# Mutations in an antibody Fv against a YgiT-type zinc finger protein

The target was a bacterial YgiT-type zinc finger domain-containing protein.

Target sequence: MLCDICGSEGVKVRQITRTYGKGKDLLVIENIPVITCTHCGESYLTAETLHRIQQIKTNRKNLAVERPVEVASFGS

Starting Fv, numbered sequentially along each chain: VH: QITLKESGPTLVKPTQTLTLTCTFSGFSADLMSFILSWIRQPPGKALEWLASIYQNDKLENNPSLKSRLTVTKDTSKNQVVLTMTNMDPVDTATYYCARVKVSADESLSFKVWGQGTLVTVSS VL: DIQMTQSPSSLSTSVGDRVTITCRASQGIGDYLAWYQQKPGKAPKLLIYAASNLVSGVASRFSGSGSGTDFTFTISSLQPEDVATYFCQQSLGGTFTFGQGTKLEIK

The predicted pose of the binder on its target:
């Protein structure tokens, strides 16, 4: 796989977890594949990954599951 | 070294169909992050996004214009084609194609633009 | 549709002054906001992406901040070459909306 930014070999895919929104509207998306180039250091998403994230955000009622989470405030 | 150039007619009569071609070089439409957009700017007014075409040929359209817009790409020619039906004098604008910057933080922006082409719609 | 409202619509100030331009989104857009400079007869130039990230090669006097609905673009010390129109742009959901622009002039 070649880097879309610099054309070099040696890209790798790492999975990340991101949070969106806050409070009662918090959404967590796990296992997002991020492409990272070891040559130029750039990180990017494929168009398919970007579409999937948007699909989850707009249809979270059907695509996400509710789980209890512990929330701590740094200032407490 | 990355370039985009818009080409097509500069004068169109009301009700006619506009066809514009964006020819690009320095990158491929096969890139997994490929997104290319059409954006217009009426003289003295704000930019208006029209449509984006993705590597997999999926389209995102401005909802107010979606019934009038078709976008296709030809990867072998490094071309993306905009077709806009039923042109009206209010559609007079400079039309740009632009490559979208796709970053890991999911923000999208237009890093590389064509020079633009002015399209006038009048009798 | 997400509407982007810029303020002010025009601004006239002196070389060396601090310039502040704001954009307000009609709904929360996280940090999915970019800022552009456009000079007459030219295509826009991207200055800032993801609300606060300066594009490589762009002068350090330009900066952006904010998240959610309220965003600020700042020129710390106005230079003569900064005369232009400035736009914000949101990108939430793979659609794009631009602010109406702020025309910046030097007195």
């Amino acid at each position: 796989m070649l880097c879309d930014i610099c054309g070099s070999e040696g890209v790798k895919v790492r999975q990340i977890t991101r949070t969106y929104g806050k409070g009662k509207d918090l959404l967590v998306i796990e296992n997002i594949p991020v492409i990272t180039c070891t040559h130029c250091g750039e990180s990017y998403l494929t168009a398919e990954t970007l579409h999937r994230i948007q699909q989850i955000k707009t249809n979270r009622k059907n695509l996400a599951v509710e789980r209890p989470v512990e929330v701590a405030s740094f200032g407490s | 070294q990355i370039t985009l150039k818009e080409s097509g007619p500069t004068l169109v009569k009301p009700t006619q169909t506009l066809t514009l071609t964006c020819t690009f070089s320095g990158f491929s439409a096969d890139l997994m992050s490929f997104i290319l957009s059409w954006i217009r700017q009426p003289p003295g007014k704000a930019l208006e996004w029209l449509a984006s075409i993705y590597q997999n040929d999926k389209l995102e359209n401005n909802p107010s214009l979606k019934s009038r817009l078709t976008v296709t790409k030809d990867t072998s020619k490094n071309q993306v084609v905009l077709t806009m039906t039923n042109m009206d004098p209010v559609d007079t604008a400079t039309y740009y194609c632009a490559r979208v910057k796709v970053s890991a933080d999911e923000s999208l922006s237009f890093k590389v633009w064509g020079q633009g082409t002015l399209v006038t719609v009048s009798s | 549709d997400i509407q982007m409202t810029q303020s002010p619509s025009s601004l006239s100030t002196s070389v060396g002054d601090r310039v502040t331009i704001t954009c307000r989104a009609s709904q929360g857009i996280g940090d999915y906001l970019a800022w552009y400079q456009q000079k007459p007869g030219k295509a826009p130039k991207l200055l800032i992406y993801a609300a606060s990230n300066l594009v490589s090669g762009v002068a350090s006097r330009f900066s952006g901040s904010g998240s959610g609905t309220d965003f600020t673009f700042t020129i710390s010390s106005l230079q003569p070459e900064d005369v232009a129109t400035y736009f914000c742009q949101q990108s939430l959901g793979g659609t794009f909306t631009f602010g109406q622009g702020t025309k910046l002039e030097i007195k």

All structures and binding outcomes here were computed rather than measured, and experiments might show otherwise.

## Round 1: VH Asn56Asp

VH Asn56, in CDR-H2, only grazed target His51. Asn56Asp was predicted to be an affinity-neutral change, and the starting design remained the current lead. Aspartate made the same glancing contact, probably too slight for its charge to matter.

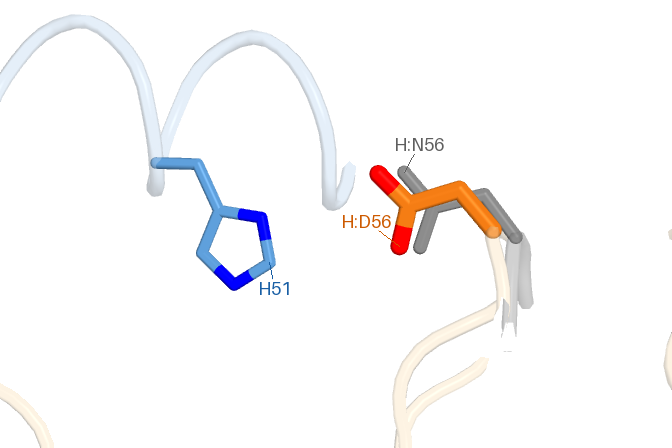
VH Asn56Asp beside target His51, with the old side chain gray, the new one orange and the target blue. Here and below, any dashes link polar atoms that lie close in one sampled model; some don't hold up in repeat predictions, and the text doesn't count them.

## Round 2: VH Ser33Trp + VH Val102Phe

VH Ser33, in CDR-H1, hydrogen-bonded to target Asp4 and lay against Tyr44, while VH Val102, in CDR-H3, rested on target Leu45. With both enlarged, the complex was predicted to form far less readily. The variant could not be placed reliably. Crowding seemed plausible, though neither mutation could be blamed individually.

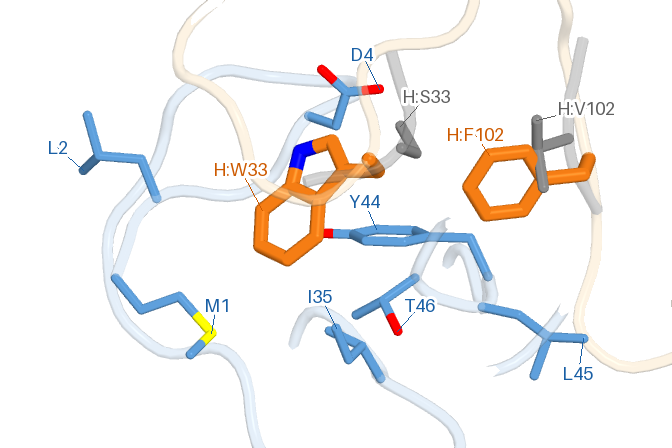
VH Ser33Trp + VH Val102Phe with target Asp4, Tyr44, Leu45 and Thr46.

## Round 3: VH Met32His

VH Met32, in CDR-H1, touched target Thr46 and made backbone hydrogen bonds to Asp4 and Ala47. Met32His was modelled as on par with the current lead. Histidine kept those contacts and added target Met1, suggesting that the backbone did much of the work here.

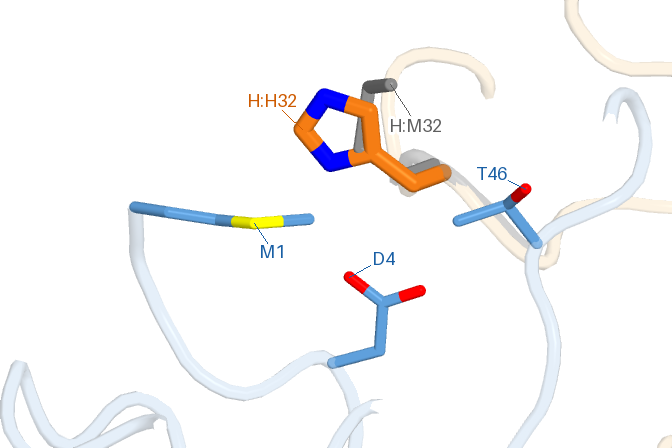
VH Met32His with target Met1, Asp4 and Thr46.

## Round 4: VH Glu106Gly

VH Glu106, in CDR-H3, formed salt bridges with target Arg18 and Lys57, hydrogen-bonded to Tyr20, and packed against Tyr20, Leu45 and Ile53. Predicted binding with Glu106Gly worsened. No dependable pose emerged, but glycine removed the carboxylate that had paired with the basic patch and may also have loosened the loop.

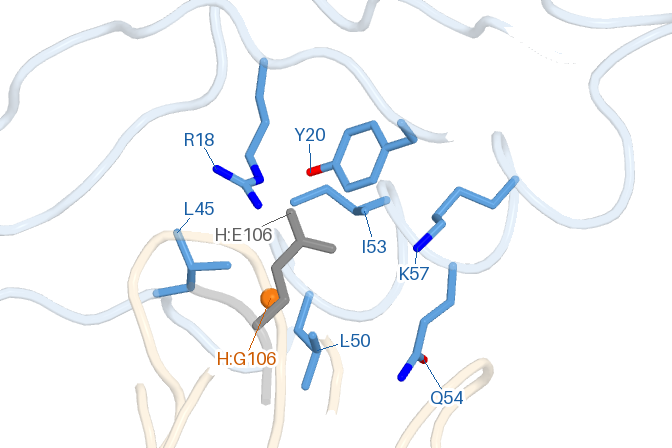
VH Glu106Gly with target Arg18, Tyr20, Ile53 and Lys57.

## Round 5: VH Leu108His

VH Leu108, in CDR-H3, sat against target Leu50. The Leu108His variant was expected to bind about as avidly as the current lead. Histidine only brushed that leucine, and VH Ala104 lost target Ser43. Possibly in compensation, VH Val102 reached target Leu50 and VL Tyr32 hydrogen-bonded to target Arg18.

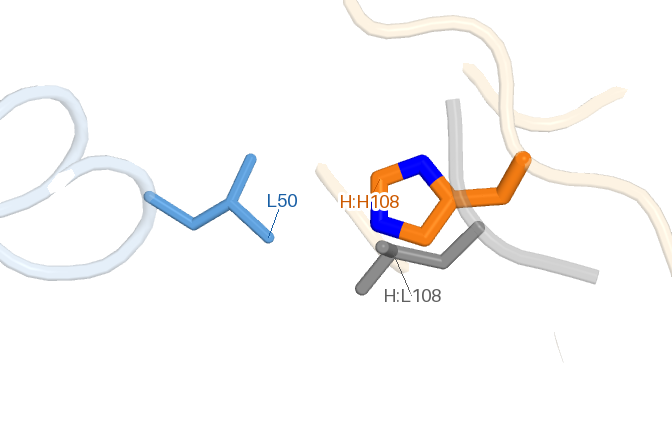
VH Leu108His beside target Leu50.

## Round 6: VL Leu92Val

VL Leu92, in CDR-L3, had no persistent contact with the target. Shortening it to valine was computed to be affinity-neutral. Valine found no lasting partner either, which probably explained the indifference.

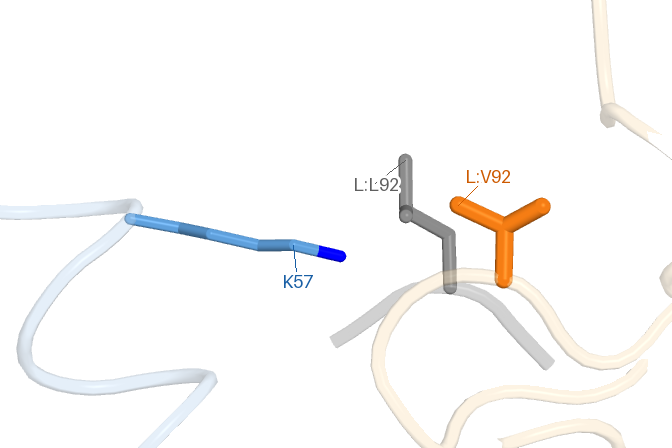
VL Leu92Val with target Lys57.

## Round 7: VH Leu108Asp

This mutation put a carboxylate where VH Leu108 met target Leu50. The complex was predicted to form far less readily, and its geometry was uncertain. Since histidine had been tolerated, the likely cost was stripping water from a charge beside a hydrophobic residue, more than losing leucine itself.

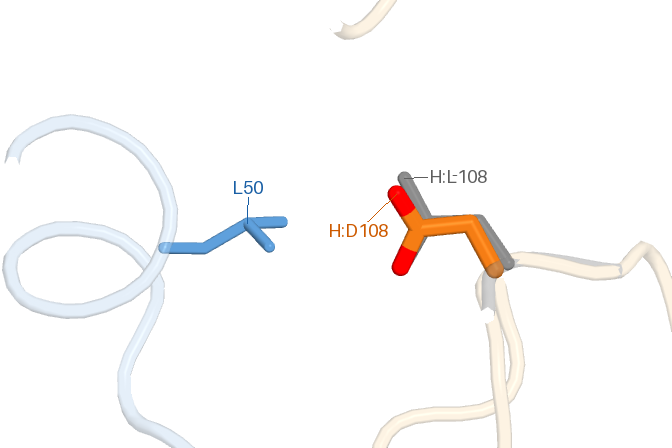
VH Leu108Asp, laid onto the earlier design's pose, beside target Leu50.

## Round 8: VH Ala104Tyr + VH Leu108Tyr

In CDR-H3, VH Ala104 touched target Ser43 and VH Leu108 touched target Leu50. The double tyrosine variant was predicted to be on par with the current lead. VH Tyr104 spread across target Ile16, Val34 and Ser43 and made a backbone hydrogen bond to Arg18. VH Tyr108 kept target Leu50, while VH Val102 traded target Leu45 for Leu50. The rings evidently fitted, but the extra contact brought no clear gain.

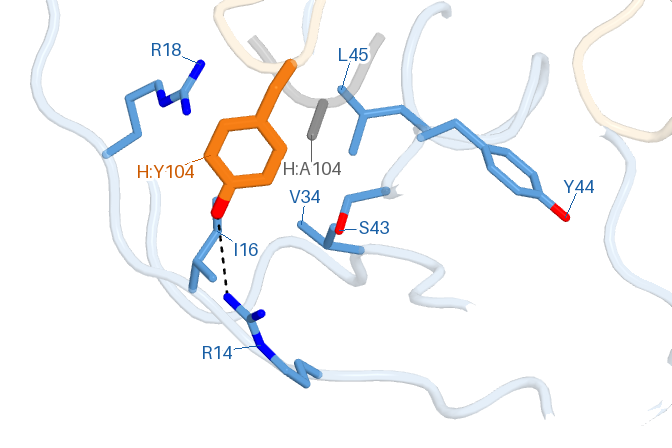
VH Ala104Tyr with target Ile16, Arg18, Val34 and Ser43.

## Round 9: VL Tyr32Arg

VL Tyr32, in CDR-L1, hydrogen-bonded to target Lys57. Modelled binding with Tyr32Arg held, even though arginine put a like charge near that lysine. The contacts did not explain this tolerance.

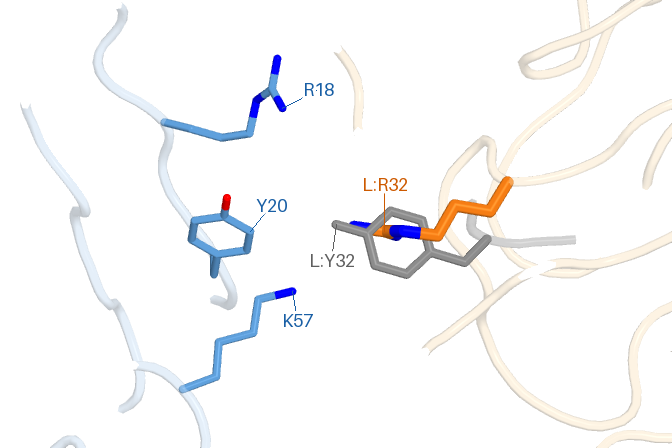
VL Tyr32Arg with target Arg18, Tyr20 and Lys57.

## Round 10: VH Ser103Tyr + VH Ala104Tyr

VH Ser103, in CDR-H3, skimmed target Ser43, Tyr44 and Leu45, and VH Ala104 rested on target Ser43. With tyrosine at both, the Fv was expected to bind less avidly than the current lead. Its pose was unresolved. VH Tyr104 had been accommodated in round 8, so suspicion fell on VH Tyr103 or on having adjacent rings.

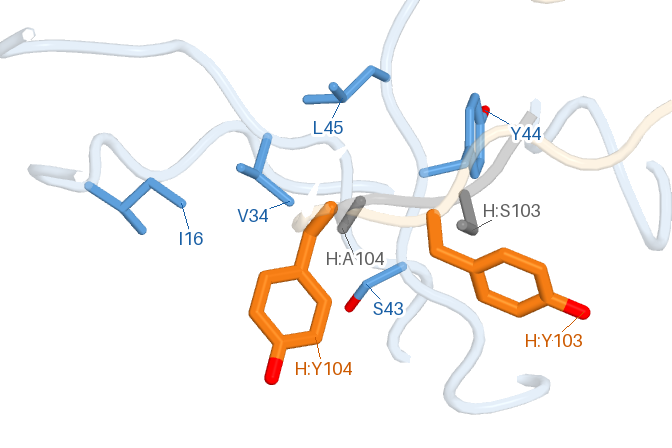
VH Ser103Tyr + VH Ala104Tyr with target Val34, Ser43, Tyr44 and Leu45.

## Round 11: VH Asp105Ser

VH Asp105, in CDR-H3, made a backbone hydrogen bond to target Arg18. Asp105Ser was predicted to enhance affinity, and the variant became the current lead. Serine had no steady partner, although VH Tyr54 gained a hydrogen bond to target Gln54. The local contacts offered no explanation; perhaps removing a charge next to VH Glu106 let the loop settle.

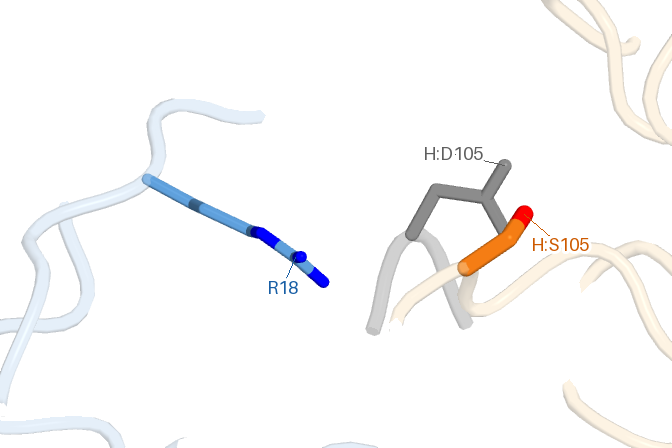
VH Asp105Ser with target Arg18.

## Round 12: VH Tyr54Met + VH Ser103Val

VH Tyr54, in CDR-H2, lay against target Ala47 and His51 and hydrogen-bonded to Gln54. VH Ser103 now shared a main-chain hydrogen bond with target Leu45. With both mutated, the complex was predicted to form less readily. Methionine kept only target Ala47, and valine merely skirted target Ser43 through Leu45. Either loss could have been responsible.

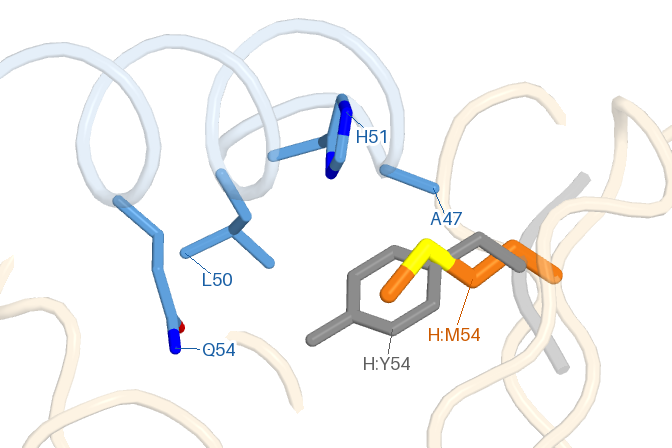
VH Tyr54Met with target Ala47, Leu50, His51 and Gln54.

## Round 13: VH Tyr54Leu + VH Glu106Met

This pair replaced the VH Tyr54 ring on target Ala47 and His51, along with the VH Glu106 carboxylate linking target Arg18, Tyr20 and Lys57. The variant was modelled as a far poorer binder than the current lead, with no trustworthy pose. Neither replacement could supply the original polar bonds, a likely cause, though their shares could not be separated.

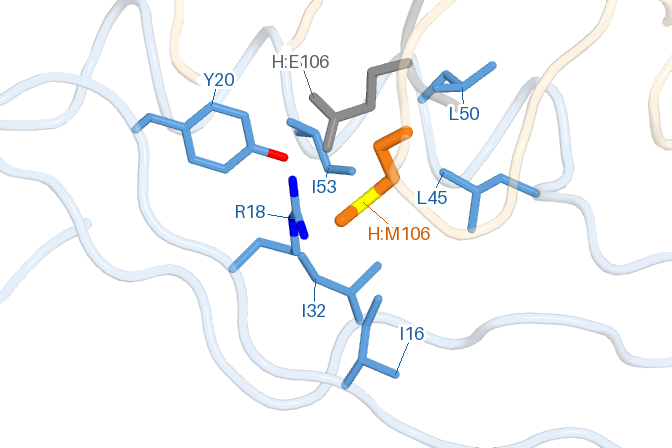
VH Glu106Met with target Arg18, Tyr20, Leu50 and Ile53.

## Round 14: VH Met32Lys + VH Gln55Tyr

VH Met32 still contacted target Asp4, Thr46 and Ala47, while VH Gln55, in CDR-H2, scarcely reached target Ala47. Predicted binding with the pair improved, and both were carried forward.

VH Lys32 gained a salt bridge and a main-chain hydrogen bond with target Glu48, and VH Tyr55 covered target Ala47 and Glu48. The pose shifted: VH Arg99 bonded to the backbone of target Asp4, and VH Lys101 engaged target Glu42 and Ser43. VH Leu31 left target Asp4, and VH Ser33 lost some of its contacts. Charge pairing and aromatic packing at the start of the target helix plausibly helped, but neither mutation was tested alone.

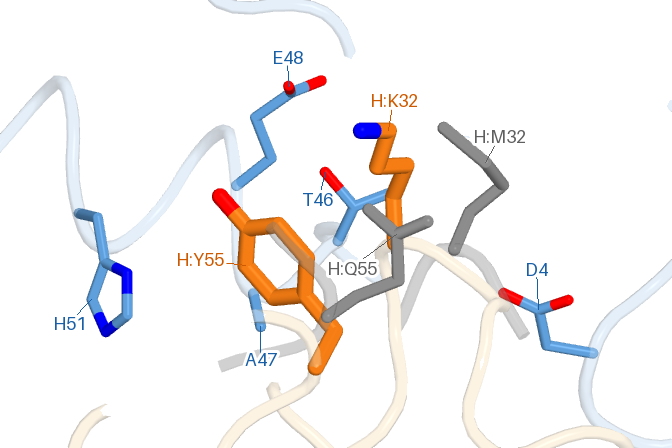
VH Met32Lys + VH Gln55Tyr with target Thr46, Ala47 and Glu48.

## Round 15: VH Ala104Pro

In the shifted pose, VH Ala104 touched target Val34. The Ala104Pro variant was expected to bind more avidly and became the current lead. Proline nestled against target Val34, Ser43 and Tyr44, and VL Ser56 met target Glu42. The compact ring may have fitted these strands while stiffening CDR-H3.

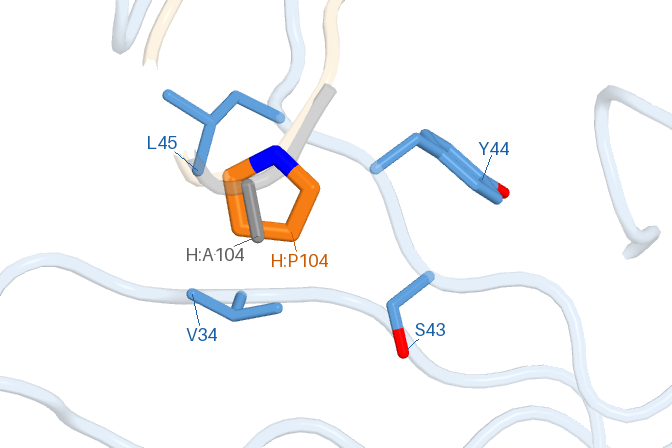
VH Ala104Pro with target Val34, Ser43, Tyr44 and Leu45.

## Round 16: VH Ser103Glu

VH Ser103 lay at the fringe of target Ser43 and Leu45. Ser103Glu was computed to be affinity-neutral and was not kept. Glutamate stayed equally peripheral, and changes elsewhere may have cancelled out: VH Lys111, for example, exchanged target Ile5 for a salt bridge with Glu42, while VL Ser56 lost hydrogen bonds to target Cys40 and Glu42.

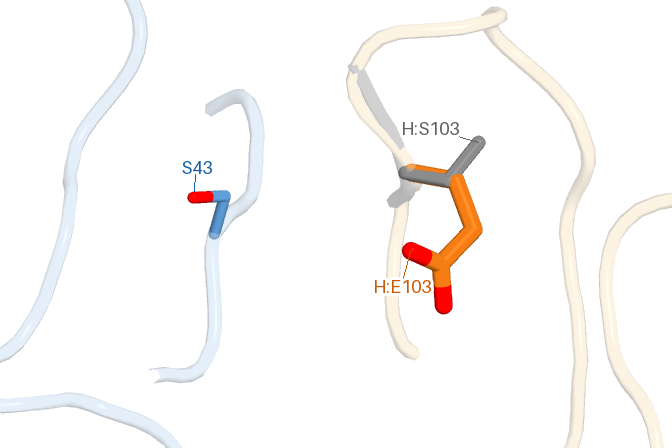
VH Ser103Glu beside target Ser43.

## Round 17: VH Lys111Phe + VL Val55Phe

VH Lys111, in CDR-H3, leaned on target Ile5, and VL Val55, in CDR-L2, just grazed target Glu42. With both mutations the complex was predicted to form more readily, making this the current lead. Both phenylalanines packed against target Ile5, and VL Phe55 and VH Lys101 against target Glu42. Together the rings probably gave the isoleucine a better hydrophobic cover.

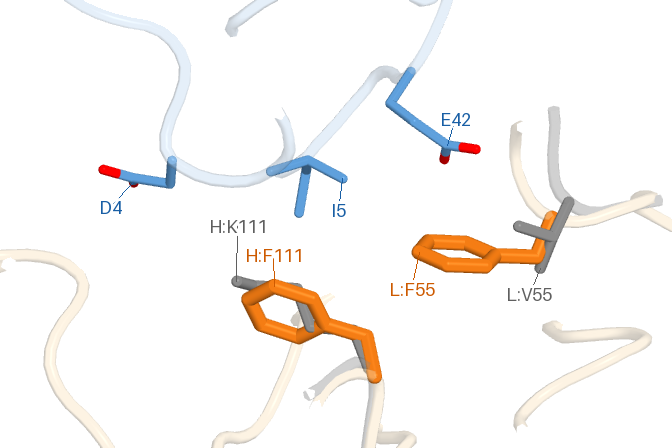
VH Lys111Phe + VL Val55Phe with target Asp4, Ile5 and Glu42.

## Round 18: VH Lys101Leu

VH Lys101, in CDR-H3, ran along target Ile5, Glu42 and Tyr44, with a salt bridge to Glu42 and a hydrogen bond to the Ser43 backbone. Predicted binding with Lys101Leu held, so the current lead stood. Leucine retained only target Tyr44, and VH Arg99 swapped its hydrogen bond to target Asp4 for packing. The lysine's polar bonds may have done little more than repay their desolvation cost.

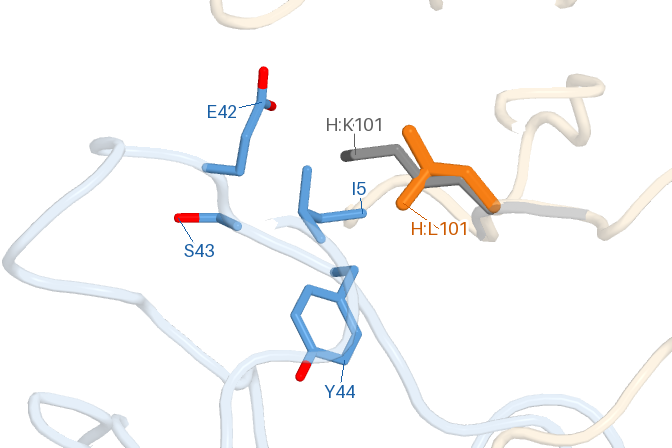
VH Lys101Leu with target Ile5, Glu42, Ser43 and Tyr44.

## The final design and what the target wanted

The best design came from round 17 and was predicted to bind far better than the start. It carried VH Met32Lys + Gln55Tyr + Ala104Pro + Asp105Ser + Lys111Phe, together with VL Val55Phe.

Final sequence: VH: QITLKESGPTLVKPTQTLTLTCTFSGFSADLKSFILSWIRQPPGKALEWLASIYYNDKLENNPSLKSRLTVTKDTSKNQVVLTMTNMDPVDTATYYCARVKVSPSESLSFFVWGQGTLVTVSS VL: DIQMTQSPSSLSTSVGDRVTITCRASQGIGDYLAWYQQKPGKAPKLLIYAASNLFSGVASRFSGSGSGTDFTFTISSLQPEDVATYFCQQSLGGTFTFGQGTKLEIK

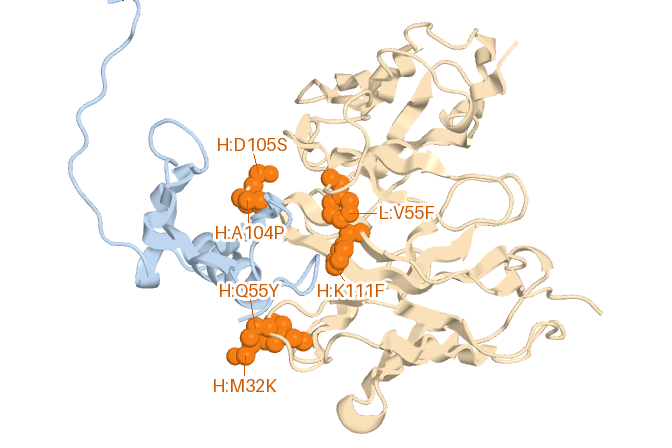
The final complex, with the target pale blue, the binder pale orange and side chains that differ from the start as orange spheres.

The predictions favored glutamate at VH 106, facing target Arg18, Tyr20 and Lys57, with proline at VH 104 against the target strands and serine at VH 105. On the evidence of paired mutations, they also favored lysine at VH 32 and tyrosines at VH 54 and 55 along target Ala47, Glu48 and His51, and phenylalanines at VH 111 and VL 55 over target Ile5. VH 101 and VL 32 tolerated substitution despite their polar bonds.

The predictions argued against removing the VH 106 carboxylate or placing aspartate at VH 108 beside target Leu50, where leucine, histidine and tyrosine were all accepted. They also disfavored paired bulky aromatics at VH 103 and 104, or at VH 33 and 102, where the smaller serine and valine suited the close approach to target Asp4 and Leu45.